# Nanobody variants against FliT

The target was the flagellar protein FliT from Ramlibacter.

Target sequence: MASGDKESPLRYYLALEGASREMLEAARSGDWDTVCRLEGACAVVIARLRRLNESQPLSDGEQPERLRILRAILVNDAEIRRIAGPGAESMERERGWPGPNITLH

Starting nanobody, numbered sequentially: QVQLVETGGGLVQPGGSLRLSCTASGFTFSNSNMNWVRQAPGKGLEWLSGISGGSGSTYYVDSVKGRFTISRDNAKNTLYLQMNSLQPDDTAVYFCARGFAILANLEGFWRYWGQGTQVTVSS

Here is the predicted structure of the unmutated complex.
Amino acid sequence: MASGDKESPLRYYLALEGASREMLEAARSGDWDTVCRLEGACAVVIARLRRLNESQPLSDGEQPERLRILRAILVNDAEIRRIAGPGAESMERERGWPGPNITLH
Amino acid sequence: QVQLVETGGGLVQPGGSLRLSCTASGFTFSNSNMNWVRQAPGKGLEWLSGISGGSGSTYYVDSVKGRFTISRDNAKNTLYLQMNSLQPDDTAVYFCARGFAILANLEGFWRYWGQGTQVTVSS
């Protein structure tokens, strides 16, 4: 991979997808400390990703992979919230939380 | 219904301190991961700190380590942020947020926080 591709926003999206899977696995094991740690780490990555998107936006050819990743994270988020217990579904309905098949812009 | 209400903001001089509170209702607070985030004028959301519902482990972004302390009182359903050594760059609206929502953060759908409390650090 060329060195410029190492700083691509797509690598940050891939890292977020990996963290999302780890968070789900941790939630299933009842390890909420790991979920909390990974959530904070993801927030830092997202802040960097937003800055990178301003200077090196993804090409049109890269958008399908971005969307696949976002949908995978959405599915994992929904399952983590279901595992977290009472009120998660009610909160999603009240706040208009997007489902797994949200159309992203 | 989930509610988060932030209080304790205000105007403070550089070097000063503030303690923010967030009162929660409508969910089981004691087993929920909770976070503090902020939004400075003209900027995106910045995650600052998190505290787990499990052992109460705490996590911080590097820029606030040593100055900010997150804590919780589960008997009062209340989350706290003690902010010391405040500087003008800390000026922002501060929100508490219930965790478990990477996509909400990523796509700007962050709707799990309260109304926020304004902190203004000005000489």
């Amino acid at each position: 991979m060329a060195s410029g591709d190492k700083e691509s926003p797509l690598r940050y999206y891939l890292a977020l997808e990996g963290a999302s899977r780890e968070m789900l696995e941790a939630a299933r094991s009842g390890d909420w400390d790991t979920v909390c740690r990974l959530e904070g780490a993801c927030a830092v990555v997202i802040a960097r990703l937003r800055r990178l998107n301003e200077s090196q936006p993804l090409s049109d050819g890269e958008q399908p992979e971005r969307l696949r990743i976002l949908r995978a994270i959405l599915v994992n988020d929904a399952e983590i919230r279901r595992i977290a217990g009472p009120g998660a579904e009610s909160m999603e309905r009240e706040r208009g939380w997007p489902g797994p098949n949200i159309t992203l812009h | 219904q989930v509610q988060l209400v932030e209080t304790g903001g205000g105007l403070v001089q550089p070097g000063g301190s503030l303690r923010l509170s967030c009162t929660a209702s409508g969910f089981t607070f004691s087993n929920s991961n909770m976070n503090w985030v902020r939004q400075a004028p003209g900027k995106g959301l910045e995650w600052l700190s998190g505290i787990s519902g499990g052992s109460g482990s705490t996590y911080y972004v590097d820029s606030v380590k040593g100055r900010f302390t997150i804590s919780r009182d589960n008997a009062k359903n209340t989350l706290y942020l003690q902010m010391n050594s405040l500087q003008p760059d800390d000026t922002a609206v501060y929100f508490c947020a219930r965790g478990f929502a990477i996509l909400a953060n990523l796509e700007g759908f962050w709707r799990y926080w309260g109304q926020g409390t304004q902190v203004t650090v000005s000489s």

All structures and changes in binding reported here were predicted, not measured.

## The CDR2 and CDR3 loops

In step 1, S55K, Y59R and Y112W were predicted to disfavor complex formation relative to the starting reference. Binder S55 and Y59 had hydrogen-bonded to target D33, while binder Y112 had rested on target M91 and R95. The variant had no reliable pose, so adding positive charge near this aspartate was apparently insufficient.

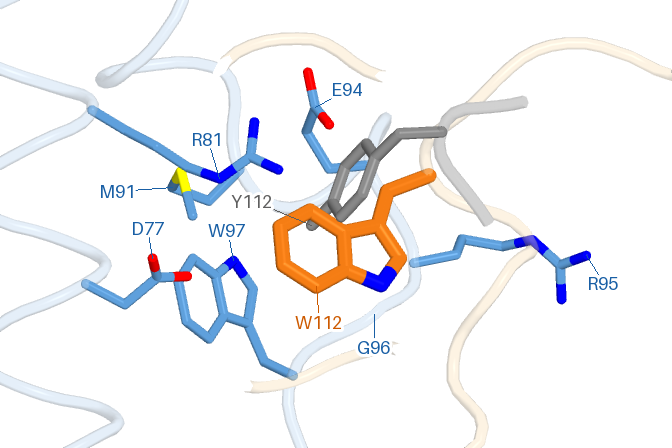
Y112W near target M91, R95 and W97, with the old side chain gray, the new one orange and target residues blue. Only one of the repeated predictions is pictured each time, with dashes for its possible hydrogen bonds; only those that persist from model to model count as bonds in the text.

Step 2, with S52R, I102Y and E107L, sharply reduced predicted binding. Binder S52 had hydrogen-bonded to target D33, binder I102 had nestled among target S20, M23, C42 and I73, and binder E107 had formed a salt bridge with target R66. The bulkier arginine and tyrosine may not have fitted, although no dependable structure showed this.

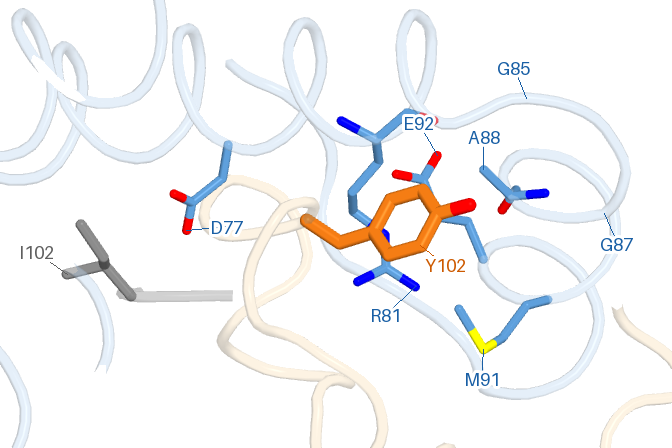
I102Y overlaid on the reference pose, with target D77, R81 and M91.

S57T, R98H and R111N, in step 3, rendered the modelled binder less sticky toward the target. Binder R98 had lain against target M91, whereas the other mutated residues had only grazed target D33 and R95. The variant's placement was uncertain, and these modest contacts did not explain the loss.

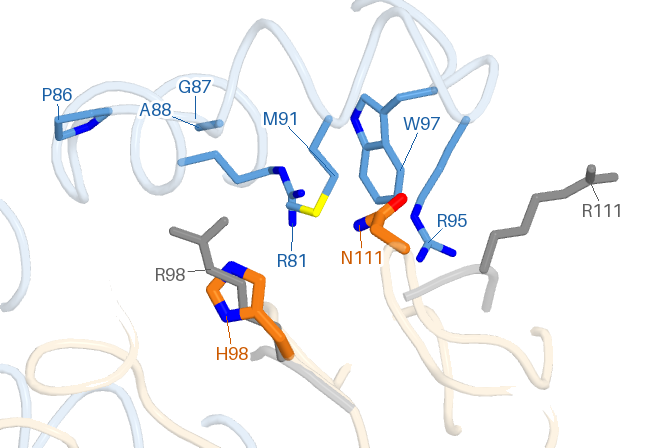
R111N and R98H superimposed on the reference pose, with target M91 and R95.

In step 4, F29V, A101P and I102P were expected to strongly disfavor association. The backbone of binder I102 had hydrogen-bonded to target D77, whereas binder F29 and A101 had made little or no contact. No credible pose emerged, but proline lacks an amide hydrogen, and consecutive prolines could have broken that bond and distorted CDR3.

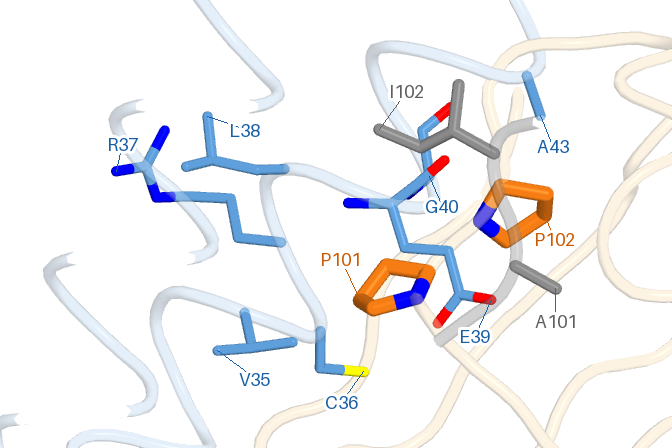
I102P and A101P laid onto the reference pose, with target C36, E39 and A43.

The effect of G99A, F100Y and E107A in step 5 was to boost predicted binding, and the variant became the reference. The pose shifted. Binder Y100 kept the phenylalanine's packing against target W32, V35, I80 and A84 and its backbone hydrogen bond to target E39, though not its contact with target R81. Binder A99 only brushed target E39, and binder A107 gave up the salt bridge to target R66. That bridge thus appeared dispensable, but no single mutation could be credited.

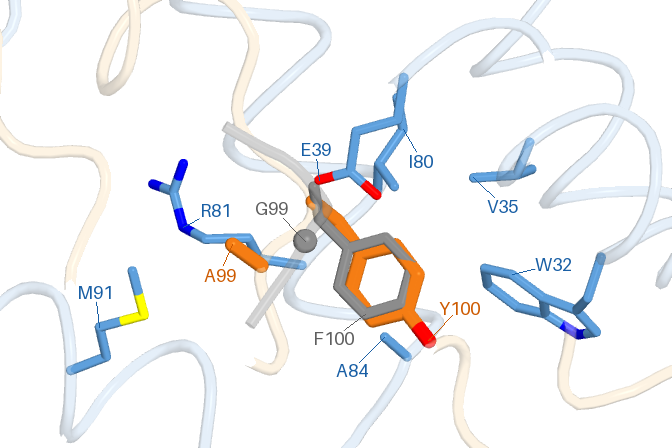
F100Y and G99A beside target W32, V35, E39 and I80.

## Contacts along the target helices

In step 6, S55I, Y59W and R111Q made the binder far less sticky in the prediction. Binder S55 had hydrogen-bonded to target D33, binder Y59 had covered target C36 and R37, and binder R111 had met target M91. The new contacts could not be established, but losing the serine hydroxyl, as in step 1, was a plausible cost.

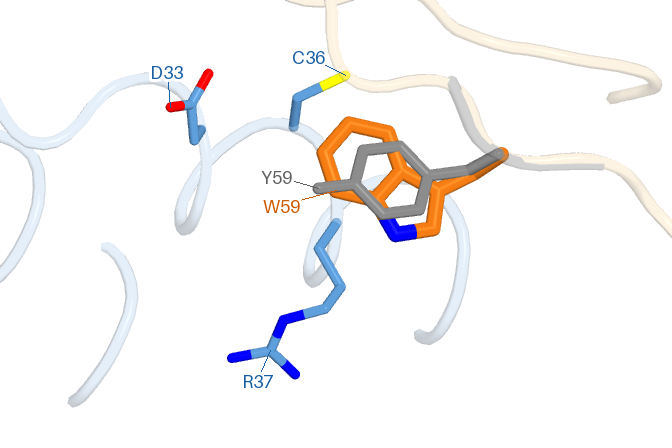
Y59W overlaid on the reference pose, with target D33, C36 and R37.

N33L, I51T and L106V, in step 7, were computed to weigh heavily against complex formation. Binder N33 had hydrogen-bonded to the backbone of target W32, which a leucine side chain cannot do. Binder L106 had reached target L16 and I46, perhaps too far for valine. Without a trustworthy pose, both explanations remained tentative.

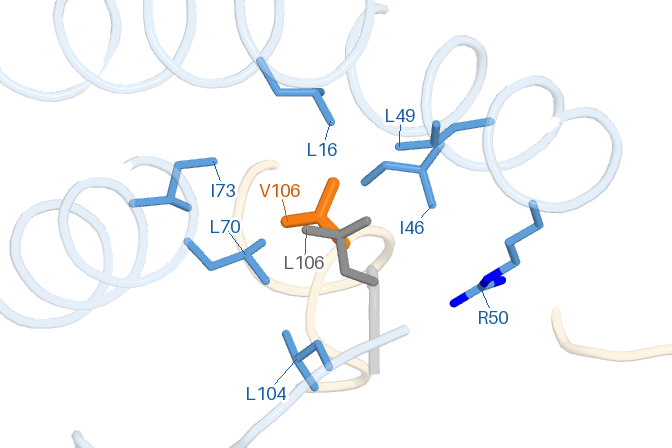
L106V placed on the reference pose, with target L16, I46 and R50.

Step 8 combined the reversions A99G and Y100F with I102P, and greatly reduced predicted binding. In a shifted pose, binder P102 lost the isoleucine's packing and its backbone bond to target D77. Binder F100 lay against target D77 and I80, and binder N105 lost a backbone bond to target R50. Because the reversions only restored starting residues, the proline was the likeliest source of disruption.

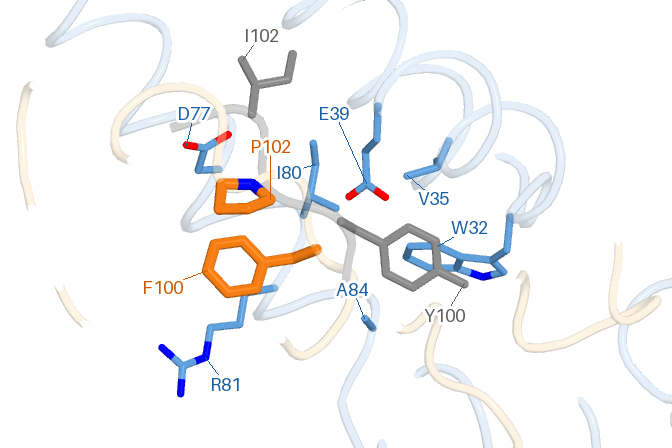
Y100F and I102P with target W32, E39, D77 and I80.

With N33Y, G54A and L103N in step 9, the modelled binder became much less sticky. Binder L103 had packed against target L74 while its backbone bonded to target D77. The variant could not be placed reliably, but a polar asparagine probably suited that nonpolar contact poorly, and tyrosine may have disrupted the bond from binder N33 to target W32.

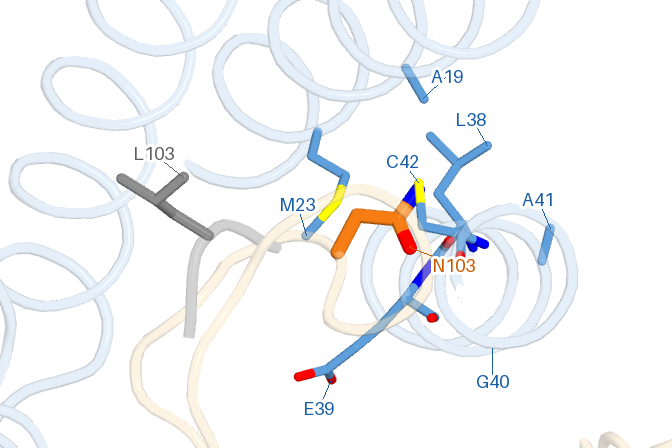
L103N superimposed on the reference pose, with target M23, E39 and C42.

In step 10, Y59N, Y100D and F109N were predicted to strongly disfavor complex formation. They removed aromatic rings that had lain, respectively, against target C36 and R37, the patch around target W32 and I80, and target P98. No convincing pose remained. Lost nonpolar surface was a likely cause, possibly compounded by negative charge near target E39.

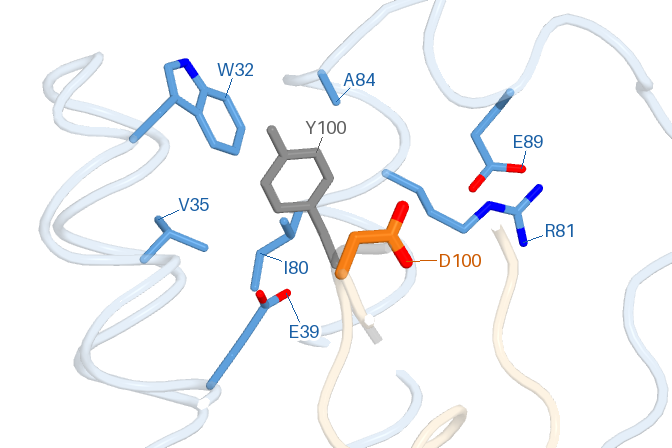
Y100D among target W32, V35, E39 and I80.

What I51V, G56L and L103Y did in step 11 was cut predicted binding substantially. Yet binder Y103 retained the contact with target L74 and the backbone bond to target D77. Binder V51 still skimmed target C36, and binder L56 lost only a glancing contact with target D33. These small differences did not account for the outcome.

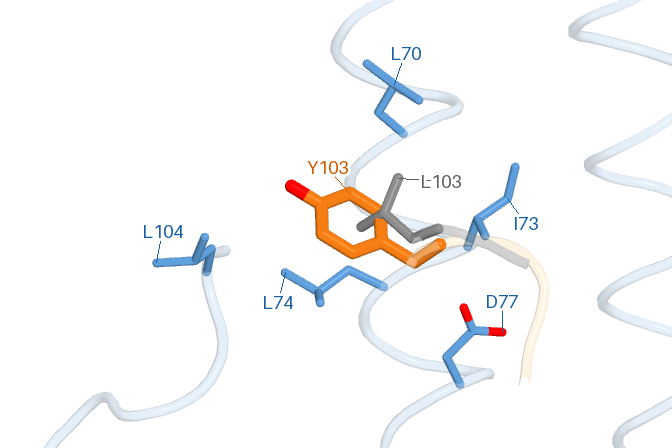
L103Y beside target L70, I73, L74 and D77.

## The CDR3 flanks and the site around target D33

G50A, S52R and Y112F, in step 12, left the binder with far lower predicted stickiness. Binder G50 and Y112 had scarcely touched the target, whereas binder S52 had sat against target D33 and C36, hydrogen-bonding to the aspartate. The new pose was unresolved, but as in step 2, arginine may have been too large for this site despite its complementary charge.

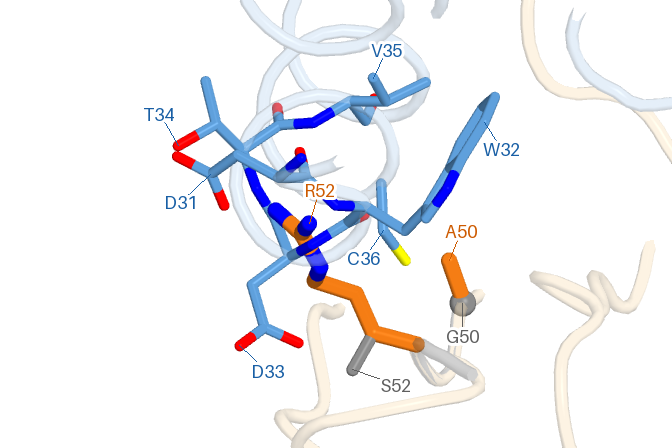
S52R and G50A laid onto the reference pose, with target D33 and C36.

In step 13, R98P, A99G and A107F were predicted to favor complex formation, and were carried forward with Y100 as the new reference. Binder P98 packed against target M91, whereas the arginine had only grazed target G87. Binder F107 rested on target P98 and L104, where alanine had made little contact. Backbone hydrogen bonds also appeared from binder V2 to target E94 and R95, and from binder A101 to target E39. Better nonpolar packing on the target's C-terminal region may have driven the gain, although the mutations were not tested separately.

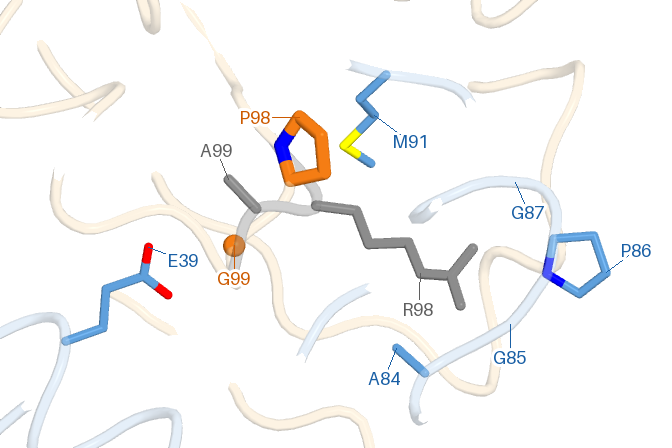
R98P and A99G near target E39, G87 and M91.

Step 14, with S52R, S57G and Y112L, markedly lowered computed binding. Binder S52 and S57 had both engaged target D33, while binder Y112 had only brushed target R95. No reliable structure resulted, as with the earlier S52R variants, again suggesting crowding near the aspartate.

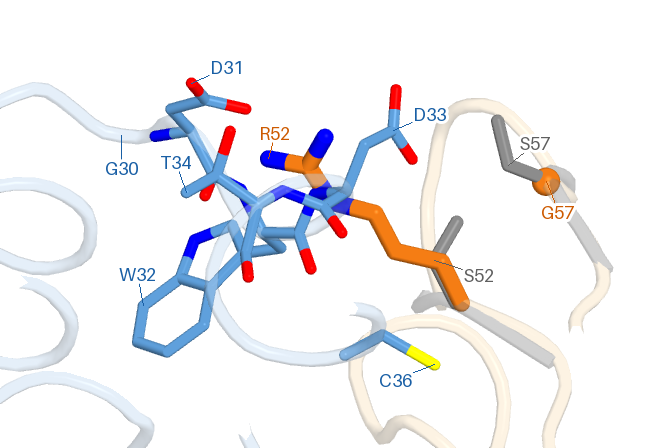
S52R and S57G overlaid on the reference pose, with target W32, D33 and C36.

In step 15, G26S, P98I and I102Y rendered the modelled binder far less sticky. Binder S26 made no steady contact, and binder I98 still met target M91. Binder Y102, however, lost the isoleucine's packing and backbone bond, only skimming target E39 and D77. Binder L103 moved onto target S20 and C42 and away from target L70. This rearrangement suggested that the site could not accommodate the tyrosine ring.

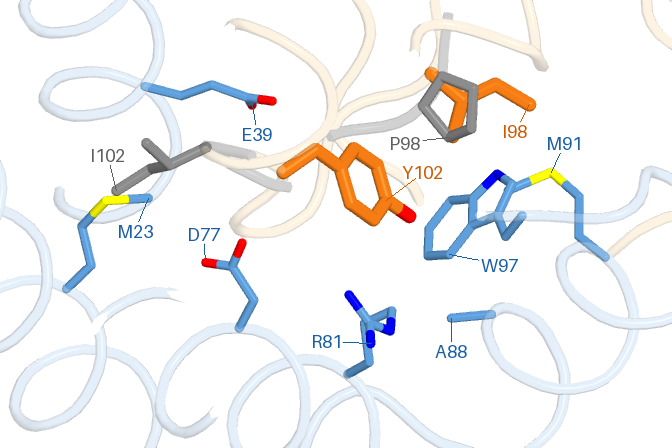
I102Y and P98I with target M23, E39, D77 and M91.

F27W, S52G and F109V, in step 16, were expected to greatly disfavor association. Glycine removed the binder hydroxyl that had bonded to target D33, and valine replaced a ring that had lain on target W97 and P98. Binder F27 had been peripheral. The pose was uncertain, but small size alone may not have sufficed at binder position 52.

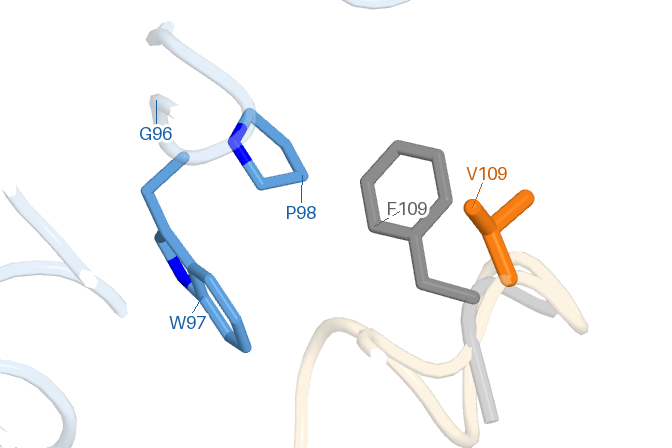
F109V beside target G96, W97 and P98.

In step 17, P98R, A101R and F107E steeply reduced predicted binding. Binder R101 gained a salt bridge to target E92, but sat near the like-charged target R81 and lost the backbone bond to target E39. Binder R98 touched target A88 instead of M91, and binder E107 gave up the packing on target P98 and L104. Binder V2, W47 and S57 also lost contacts. The new ion pair apparently could not offset these combined costs.

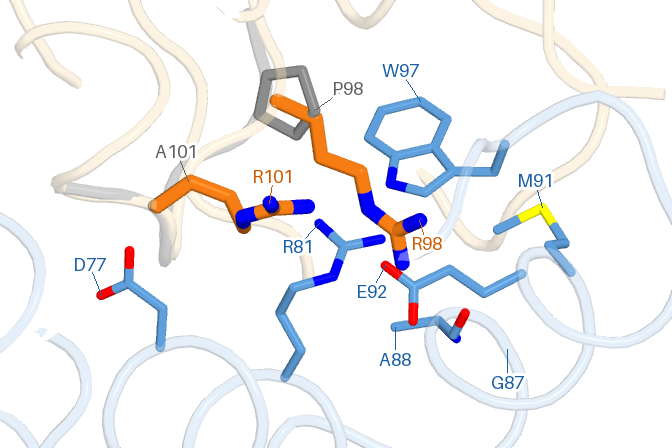
A101R and P98R near target R81, A88, M91 and E92.

## The whole interface

The best design was that of step 13. It differed from the start by R98P, F100Y and E107F, and its predicted binding was far better, with a confidently modelled interface.

Final sequence: QVQLVETGGGLVQPGGSLRLSCTASGFTFSNSNMNWVRQAPGKGLEWLSGISGGSGSTYYVDSVKGRFTISRDNAKNTLYLQMNSLQPDDTAVYFCAPGYAILANLFGFWRYWGQGTQVTVSS

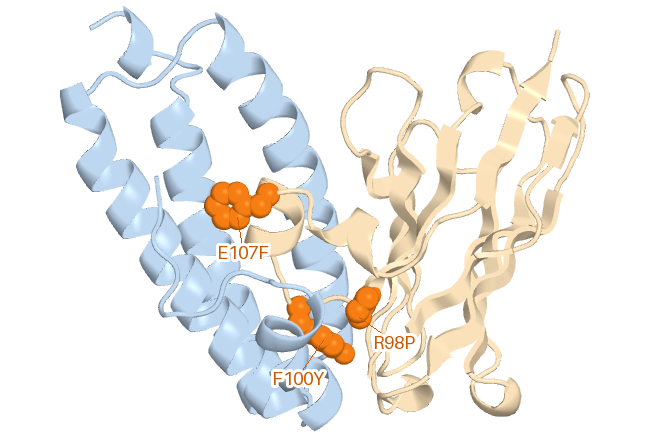
The final complex, with the target pale blue, the binder pale orange and the side chains that differ from the start as orange spheres.

Because mutations were always grouped, preferences at single positions remained inferences. The predictions favored a largely nonpolar CDR3 anchored by backbone hydrogen bonds to target E39, D77 and R81. This meant an aromatic residue at binder position 100 against target W32 and I80, a small alanine at binder 101, isoleucine at binder 102 between target M23, C42 and I73, and leucines at binder 103 and 106. On the target's C-terminal region, they favored binder P98 against target M91, and binder F107 and F109 against the loop bearing target W97, P98 and L104.

Around target W32 and D33, they favored compact hydrogen-bonding side chains at binder N33, S52 and S55, with binder Y59 alongside. They went against variants that placed bulky residues beside target D33, put proline or tyrosine at binder position 102, or exchanged nonpolar CDR3 contacts for polar or charged side chains.